Researcher: The target is single-stranded DNA-binding protein from Cyanophyceae: MNNVMIIGHLGGDPEVKYFESGACTSRMLVYLNERYMKNGERQESTHRIPVEVWGKSAEYVANYLRQGSHVAVMGSLTEARWTDQATGENRSRLMVKALRVDNLTPKAGDQANDDNDGYEDEEF

The starting minibinder is: GNENLSPMDLALLLIKTWKRLVKAGKSKKETMRTLRKIIEKQKNLSKEDYEQMMEVARELVAIQ

Predicted structure:
């Protein structure tokens, strides 16, 4: 079992990449705040979570999400690996491979109409 | 049926409900009340899962 759910906001615009095969990926950095108690006092930590999504959701993310967008991400932990070009070192980090990205950012004109978020209204 | 949701399915229900309530123009107070009621209907949540779901609800309302 490998399931992750996070809620936060984008630290920058999504980075989209199109491949010659027609495949599409979007990468984003999700900022999330964690609140907890330590010695009876409220504490807060900020975490920056790299997220990658593929396919139709990647196109949605690229077209409709921006720095500051609020999102819910559901997916799994994966390990991204690469070689650092400057040093030749093998590098890795954990990231989330998203199965679903929900846009939680309310729009001023969105109260009564469908928006481009319609897949979430119909797919359950 | 909504009384024995997995934590993930419960979180999805909270998000879906929140989106509907925001679209309907509900207040933060009304929204929080509704989301709490959904969580409290669950019969088999651990204390940890209950607290996590309450935090999800608070985060959603904070966005509103």
């Amino acid at each position: 079992m490998n399931n992750v759910m996070i809620i936060g906001h984008l630290g920058g615009d999504p980075e989209v990449k199109y491949f010659e095969s027609g495949a599409c990926t979007s990468r984003m950095l999700v900022y999330l705040n964690e609140r907890y108690m330590k010695n009876g006092e409220r504490q807060e930590s900020t975490h920056r979570i790299p997220v990658e999504v593929w396919g139709k959701s990647a196109e949605y993310v690229a077209n409709y999400l921006r720095q500051g967008s609020h999102v819910a991400v559901m997916g799994s932990l994966t390990e991204a690996r690469w070689t650092d070009q400057a040093t030749g070192e093998n590098r890795s980090r954990l990231m989330v491979k998203a199965l679903r990205v929900d846009n939680l950012t309310p729009k001023a004109g969105d109260q009564a109409n469908d928006d481009n978020d319609g897949y979430e209204d119909e797919e359950f | 049926g909504n009384e024995n949701l997995s934590p993930m399915d419960l979180a999805l229900l909270l998000i879906k409900t929140w989106k509907r309530l925001v679209k309907a123009g509900k207040s933060k107070k009304e929204t929080m009340r509704t989301l709490r009621k959904i969580i409290e209907k669950q019969k088999n949540l651990s204390k940890e899962d209950y607290e996590q779901m309450m935090e999800v609800a608070r985060e959603l309302v904070a966005i509103q």

Modeller: All structures and outcomes here are computed predictions, with no binding measured.

Researcher: The first step is L12S/V22M, in the binder's first helix. L12 rests against target M74, and V22 grazes target P106. Does the pair strengthen binding?

Modeller: No, predicted binding stays about the same, so the starting design remains the parent. S12 only brushes target M5 and R100, and M22 brushes target D110. The pose shifts, and the backbone of binder Q64 gains a hydrogen bond to target Q111, which may offset the lost packing.

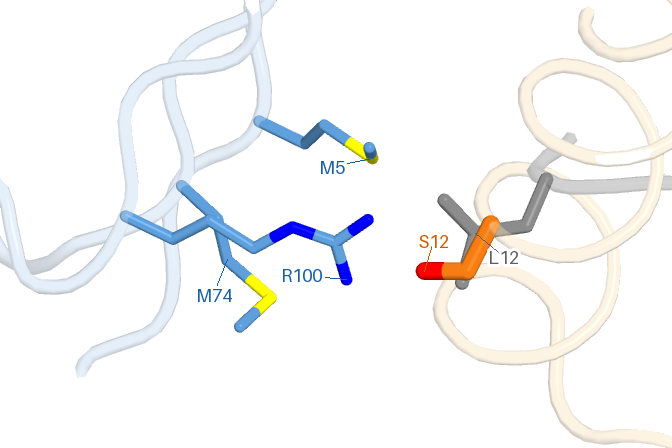
L12S near target M5, M74 and R100, with the old side chain gray, the new one orange and target residues blue. Here and below, any dashes link polar atoms that lie close in one sampled model; a bond that most other predictions lack is treated as absent in the text.

Researcher: Binder E59, in the third helix, skims target I7 and N33, while I63, in the loop beyond, nestles against target H70, L104 and P106. True or false: E59L/I63D strengthens binding.

Modeller: False; predicted binding weakens, and no reliable pose emerges. Putting a charged aspartate against leucine and proline is plausibly costly, though this step doesn't separate the edits.

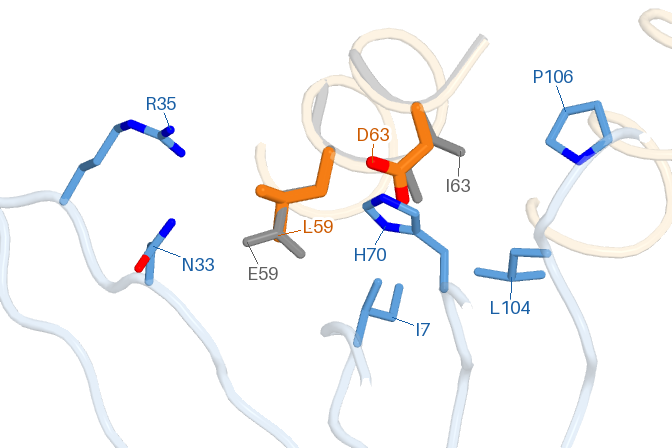
E59L/I63D laid onto the parent's pose, near target I7, N33, H70, L104 and P106.

Researcher: In the first helix, binder M8 lies against target N3, M5 and M74, and binder L12 shares that M74 contact. What's the verdict on M8F/L12E?

Modeller: Unfavorable: weaker predicted binding, with the binder's placement uncertain. A rigid ring may fit this methionine patch poorly, and a carboxylate would have to shed water to cover it. Either could be responsible.

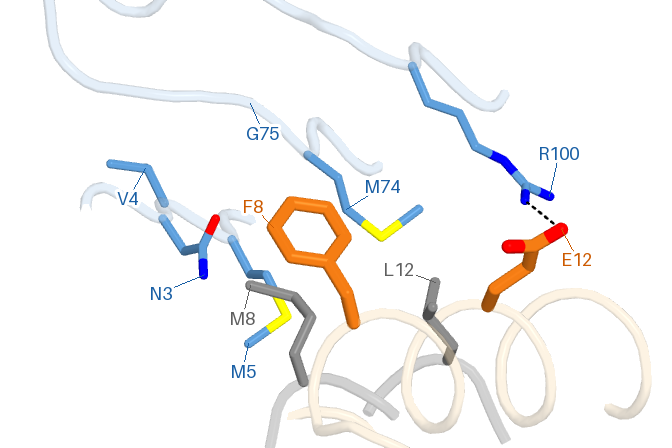
M8F/L12E with target N3, M5, M74 and R100.

Researcher: What happens to binding with I63M alone, replacing the binder isoleucine that meets target H70, L104 and P106?

Modeller: Predicted binding decreases, and the binder has no dependable position. Methionine is also hydrophobic, so this pose seems to need isoleucine's compact, branched shape.

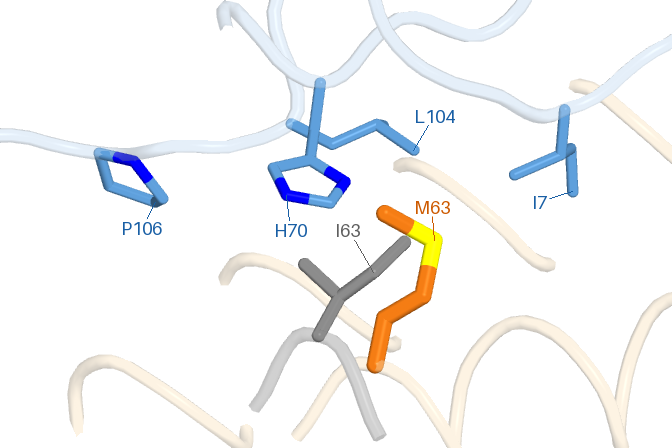
I63M with target I7, H70, L104 and P106.

Researcher: L60K/I63M repeats that edit and also replaces binder L60, which lightly touches target L104 from the third helix. Does it hurt binding?

Modeller: Yes, modelled binding suffers, leaving no trustworthy pose. I63M is already harmful alone, so the lysine's share is unclear, although a charge beside leucine seems unpromising.

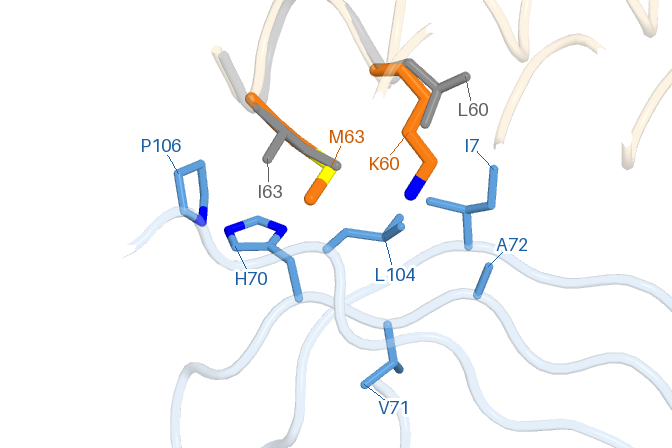
L60K/I63M laid onto the parent's pose, near target I7, H70, L104 and P106.

Researcher: Binder K19, in the first helix, just reaches target D102 and N103. Is K19E a tighter or looser binder than the parent?

Modeller: Looser, by prediction, and it can't be placed with confidence. Reversing the charge probably turns attraction to target D102 into repulsion. Charges can matter even where direct contact is slight.

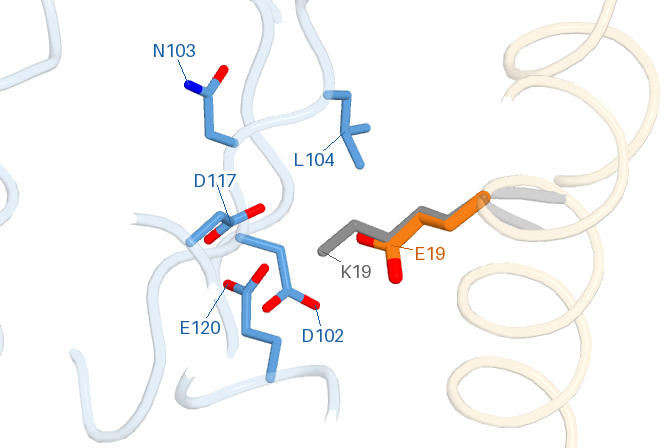
K19E laid onto the parent's pose, near target D102, N103, D117 and E120.

Researcher: Binder K23, in the first helix, grazes target D110, and binder E59 skims target I7 and N33. Does K23R/E59R strengthen binding?

Modeller: No, computed binding is about the same, and the parent stays. In a shifted pose, R23 lies against target Q111 and A112, binder V22 settles on target P106, and R59 keeps the same faint contacts. The added packing brings no evident benefit.

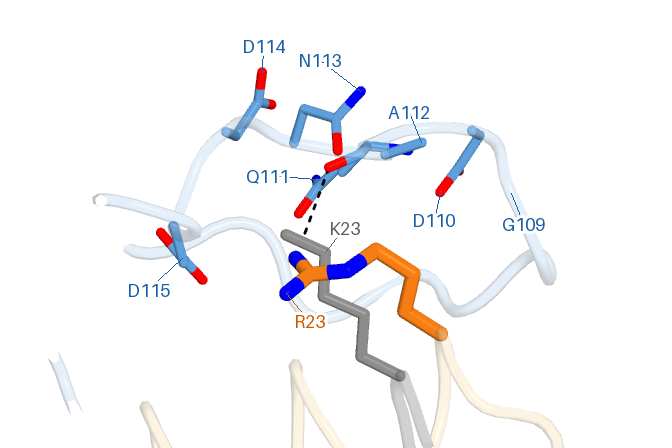
K23R with target D110, Q111 and A112.

Researcher: Binder I15 presses on target M5 from the first helix, and binder I63 meets target H70, L104 and P106. True or false: I15T/I63K strengthens binding.

Modeller: False; binding is predicted to weaken, with no clear pose. Both edits put polar groups where isoleucine supplies hydrophobic packing, so either may contribute.

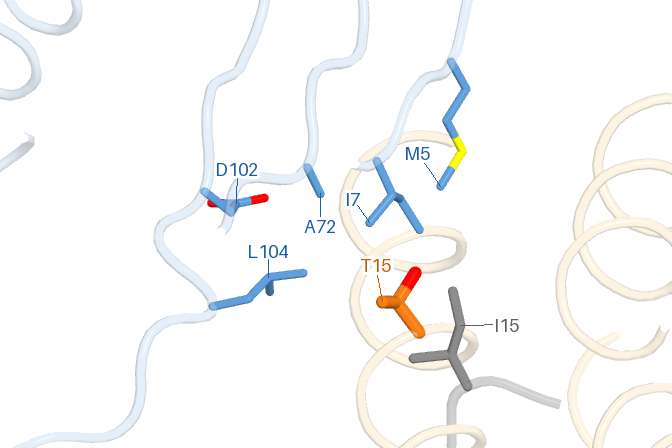
I15T with target M5, I7, A72, D102 and L104.

Researcher: What's the verdict on N2P/I15E? Binder N2 is a loop residue without lasting target contact, and I15 again sits on target M5.

Modeller: Unfavorable: modelled binding is weaker and the placement unreliable. Glutamate against methionine is the likelier cause, though the proline isn't tested separately.

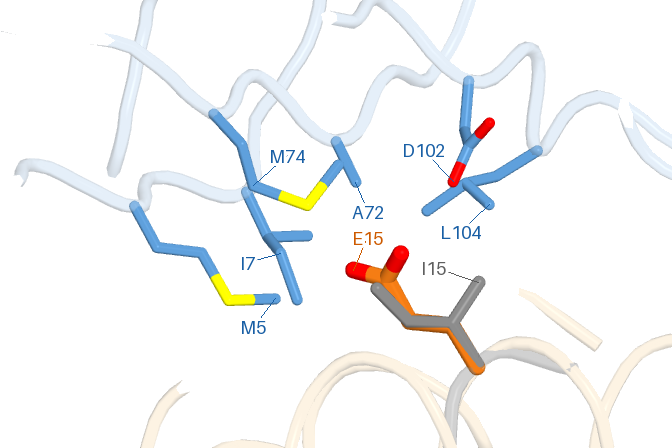
I15E laid onto the parent's pose, near target M5, A72, M74 and D102.

Researcher: Binder K19 brushes target D102 and N103, and binder K23 brushes target D110. What happens with K19R/K23L?

Modeller: Expected binding decreases, and no convincing pose remains. Arginine keeps the charge at position 19 but changes its shape, while leucine removes a charge near an acidic target loop. This step alone can't say which matters.

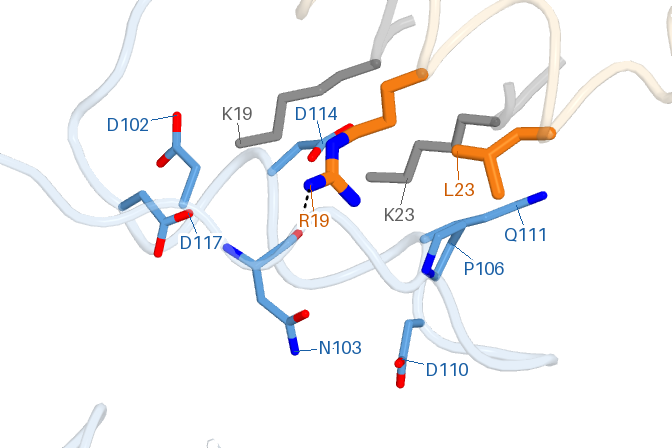
K19R/K23L with target D102, N103, P106 and D110.

Researcher: Binder A11, in the first helix, tucks against target M5. K19 grazes target D102 and N103, and E59 grazes target I7 and N33. Does A11N/K19D/E59L hurt binding?

Modeller: Yes, predicted binding suffers, and the pose is unresolved. As with K19E, an acid may be repelled by target D102. Asparagine could also crowd the spot where alanine fits.

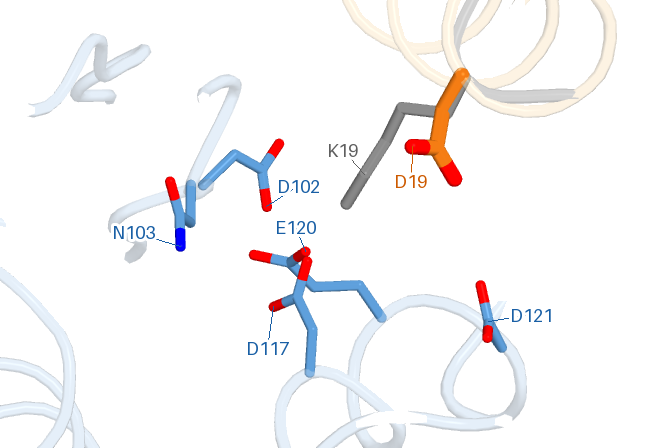
K19D laid onto the parent's pose, near target D102, N103 and D117.

Researcher: K23R/E59N/L60A changes binder residues with only light contacts: K23 to target D110, E59 to target I7 and N33, and L60 to target L104. Tighter or looser?

Modeller: Looser in the prediction, without a reliable placement. Since K23R/E59R is tolerated, suspicion falls on the asparagine or on lost hydrophobic bulk at position 60.

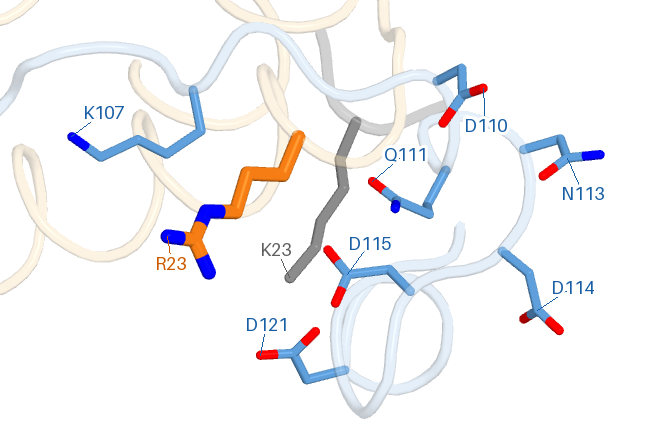
K23R with target K107, D110, Q111 and D114.

Researcher: Does K23L alone, removing the binder lysine that skims target D110, strengthen binding?

Modeller: Before taking that on its own, consider a different pair.

Researcher: Then take I15D/K16N, in the first helix, where I15 rests on target M5 and K16 grazes target F124. Does that strengthen binding?

Modeller: No, predicted binding gets weaker, with no dependable pose. Threonine, glutamate and aspartate at binder position 15 all appear in losing variants. That suggests a need for a nonpolar side chain, although each comes with another edit.

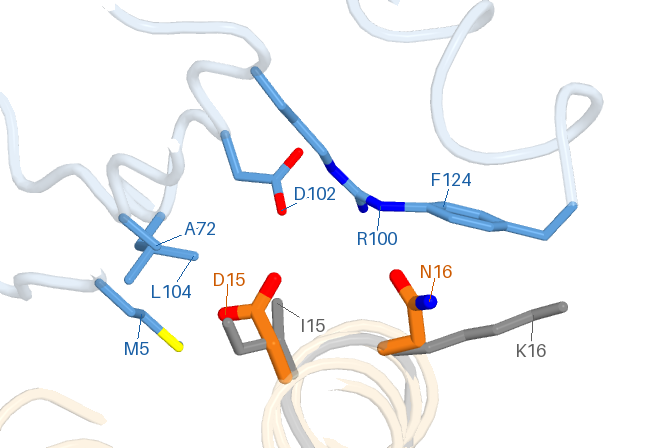
I15D/K16N laid onto the parent's pose, near target M5, A72, D102 and F124.

Researcher: Now K23L, at the binder lysine beside target D110. True or false: it strengthens binding.

Modeller: False; computed binding is essentially unchanged, so the starting design is still the parent. The pose shifts and L23 makes no lasting target contact. This lysine looks dispensable, which points to K19R as the likelier problem in K19R/K23L. Positive charge alone may not suffice at position 19.

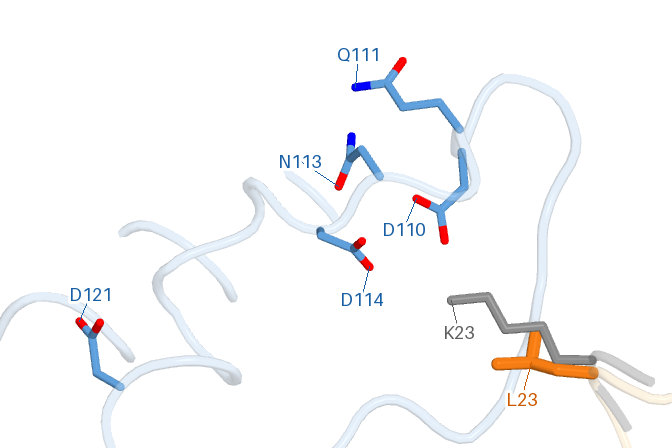
K23L with target D110, Q111 and D114.

Researcher: Binder W18, in the first helix, leans on target L104, and binder E59 skims target I7 and N33. What's the verdict on W18Y/E59L?

Modeller: Favorable: stronger predicted binding, and this becomes the parent. Y18 still leans on target L104, while L59 has no persistent contact. The pose shifts, adding packing between binder I15 and target A72 and D102, and between binder K19 and target L104. The smaller ring may let the helix sit closer, but neither edit is isolated. E59L also appears in two losing variants, so their other edits now look more suspect.

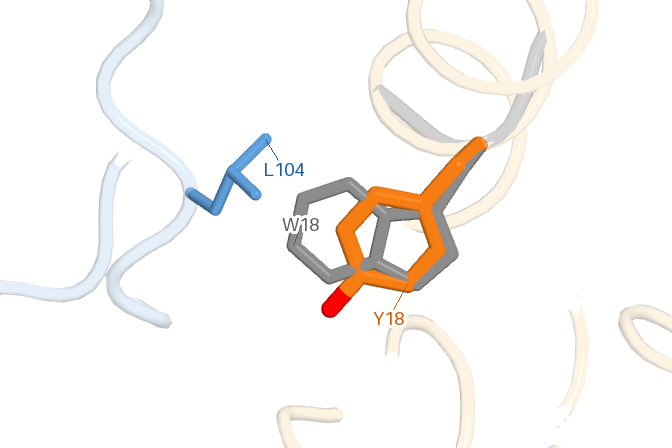
W18Y beside target L104, with the old binder laid onto the new pose.

Researcher: In this parent, binder L60 rests against target L104. What happens to binding with L60I?

Modeller: Predicted binding increases greatly, and the edit is carried forward. The pose shifts, and binder I60 and L59 both lie against target I7. Binder Y18 gains a hydrogen bond to the backbone of target L104, and the backbone of binder L59 gains one to target H70. In exchange, binder K19 loses its packing with target L104, and binder I63 its packing with target H70 and L104. Isoleucine branches closer to the backbone than leucine, which probably seats the third helix better on the target's strands.

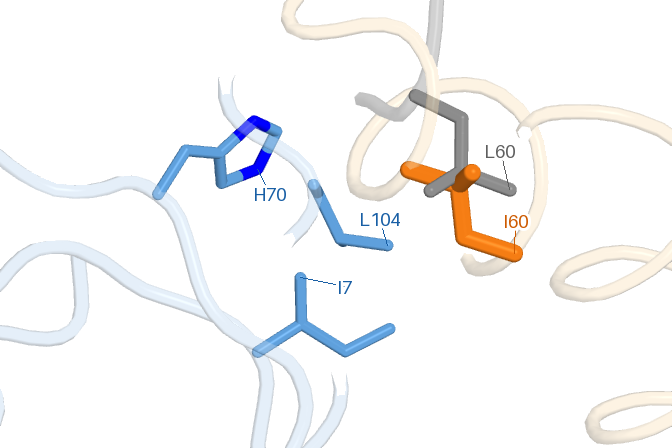
L60I with target I7, H70 and L104.

Researcher: Binder D9, in the first helix, and K29, in the second, make no consistent target contact. Does D9E/K29R hurt binding?

Modeller: No, it's predicted to be essentially neutral, and the parent is kept. Neither new side chain engages the target, which fits conservative edits away from the interface. The pose shifts and binder E55 loses a salt bridge to target R35, apparently at little cost.

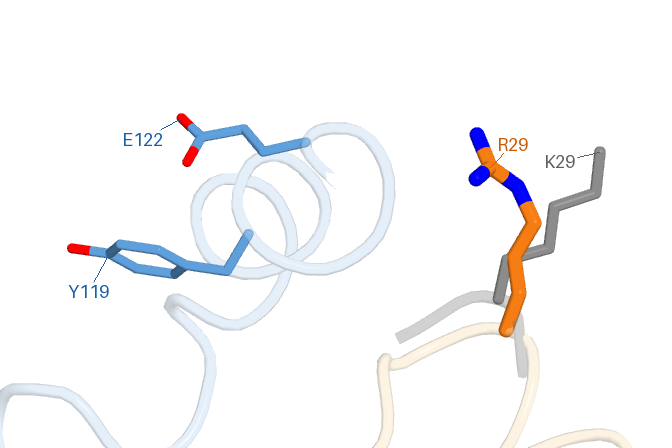
K29R with target Y119 and E122.

Researcher: Binder T17, in the first helix, also lacks steady contact, like K29, while binder A62, in the end loop, grazes target H70. Is T17V/K29R/A62G tighter or looser than the parent?

Modeller: Tighter, as modelled, and it becomes the parent. V17 stays out of contact and G62 still grazes target H70. In the shifted pose, R29 lies against target Y119 and binder Q64 against target R35, which again loses its salt bridge to binder E55. Glycine may let the loop adjust, or valine may firm up the binder's own packing. K29R brings no gain alongside D9E, so the credit belongs to the combination.

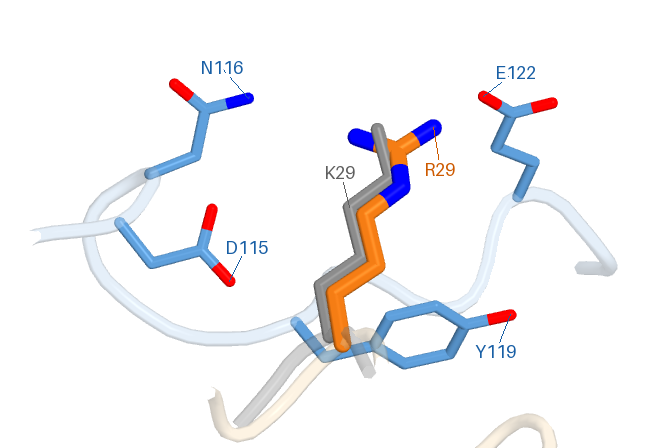
K29R with target D115, N116, Y119 and E122.

Researcher: Binder I15 now fits among target M5, A72 and D102. Does I15Y strengthen binding?

Modeller: No, predicted binding gets far weaker, with no credible pose, and the edit is dropped. Tyrosine is probably too bulky for this snug site, so size seems to matter here as well as polarity.

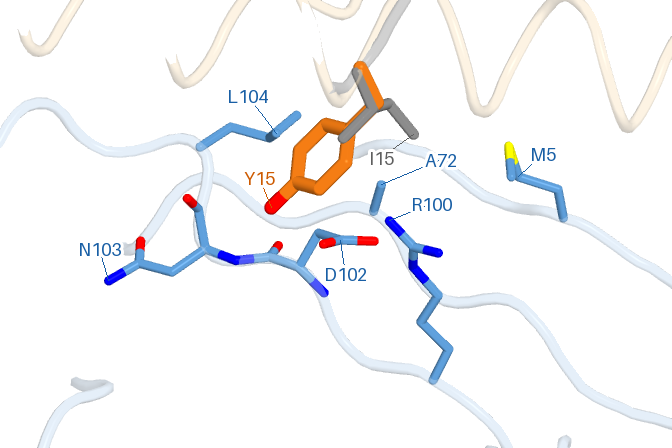
I15Y laid onto the parent's pose, near target M5, A72, D102 and L104.

Researcher: Which design is best overall?

Modeller: The one carrying T17V/W18Y/K29R/E59L/L60I/A62G, which has a confidently modelled interface and is predicted to bind far better than the start: GNENLSPMDLALLLIKVYKRLVKAGKSKRETMRTLRKIIEKQKNLSKEDYEQMMEVARLIVGIQ

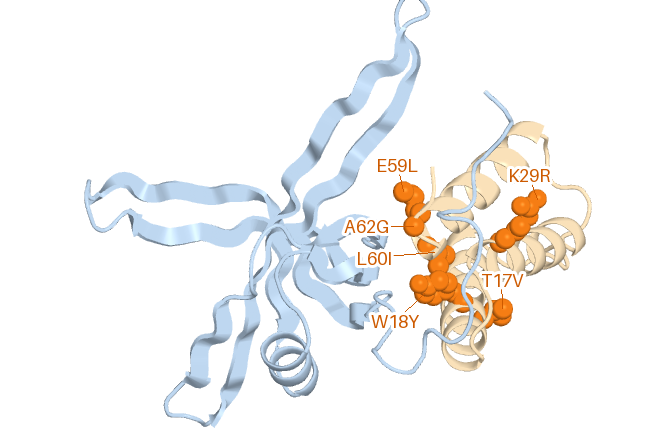
The whole final complex, with the target pale blue, the binder pale orange and side chains that differ from the start as orange spheres.

Researcher: What does this target want from a binder?

Modeller: The predictions favor a closely fitted hydrophobic face across its strands. Binder M8, A11, L12 and I15 gather around target M5, with M8 also covering target M74. Position 15 appears to need a compact, nonpolar side chain. Further along, binder Y18 offers target L104 both a ring and a hydrogen bond, binder K19 forms a salt bridge with target D102, and binder V22 covers target P106.

On the third helix, they favor L59 and especially I60 against target I7. Binder R29 on target Y119 and binder Q64 on target R35 add contacts of uncertain individual value, while binder position 23 tolerates change.

They disfavor tyrosine at binder position 15, and probably polar residues there too, as well as acids at 19 and the M8F/L12E pair. Lysine and alanine at 60 appear only in losing combinations, and I63 is best kept wherever the pose sets it against target H70, L104 and P106.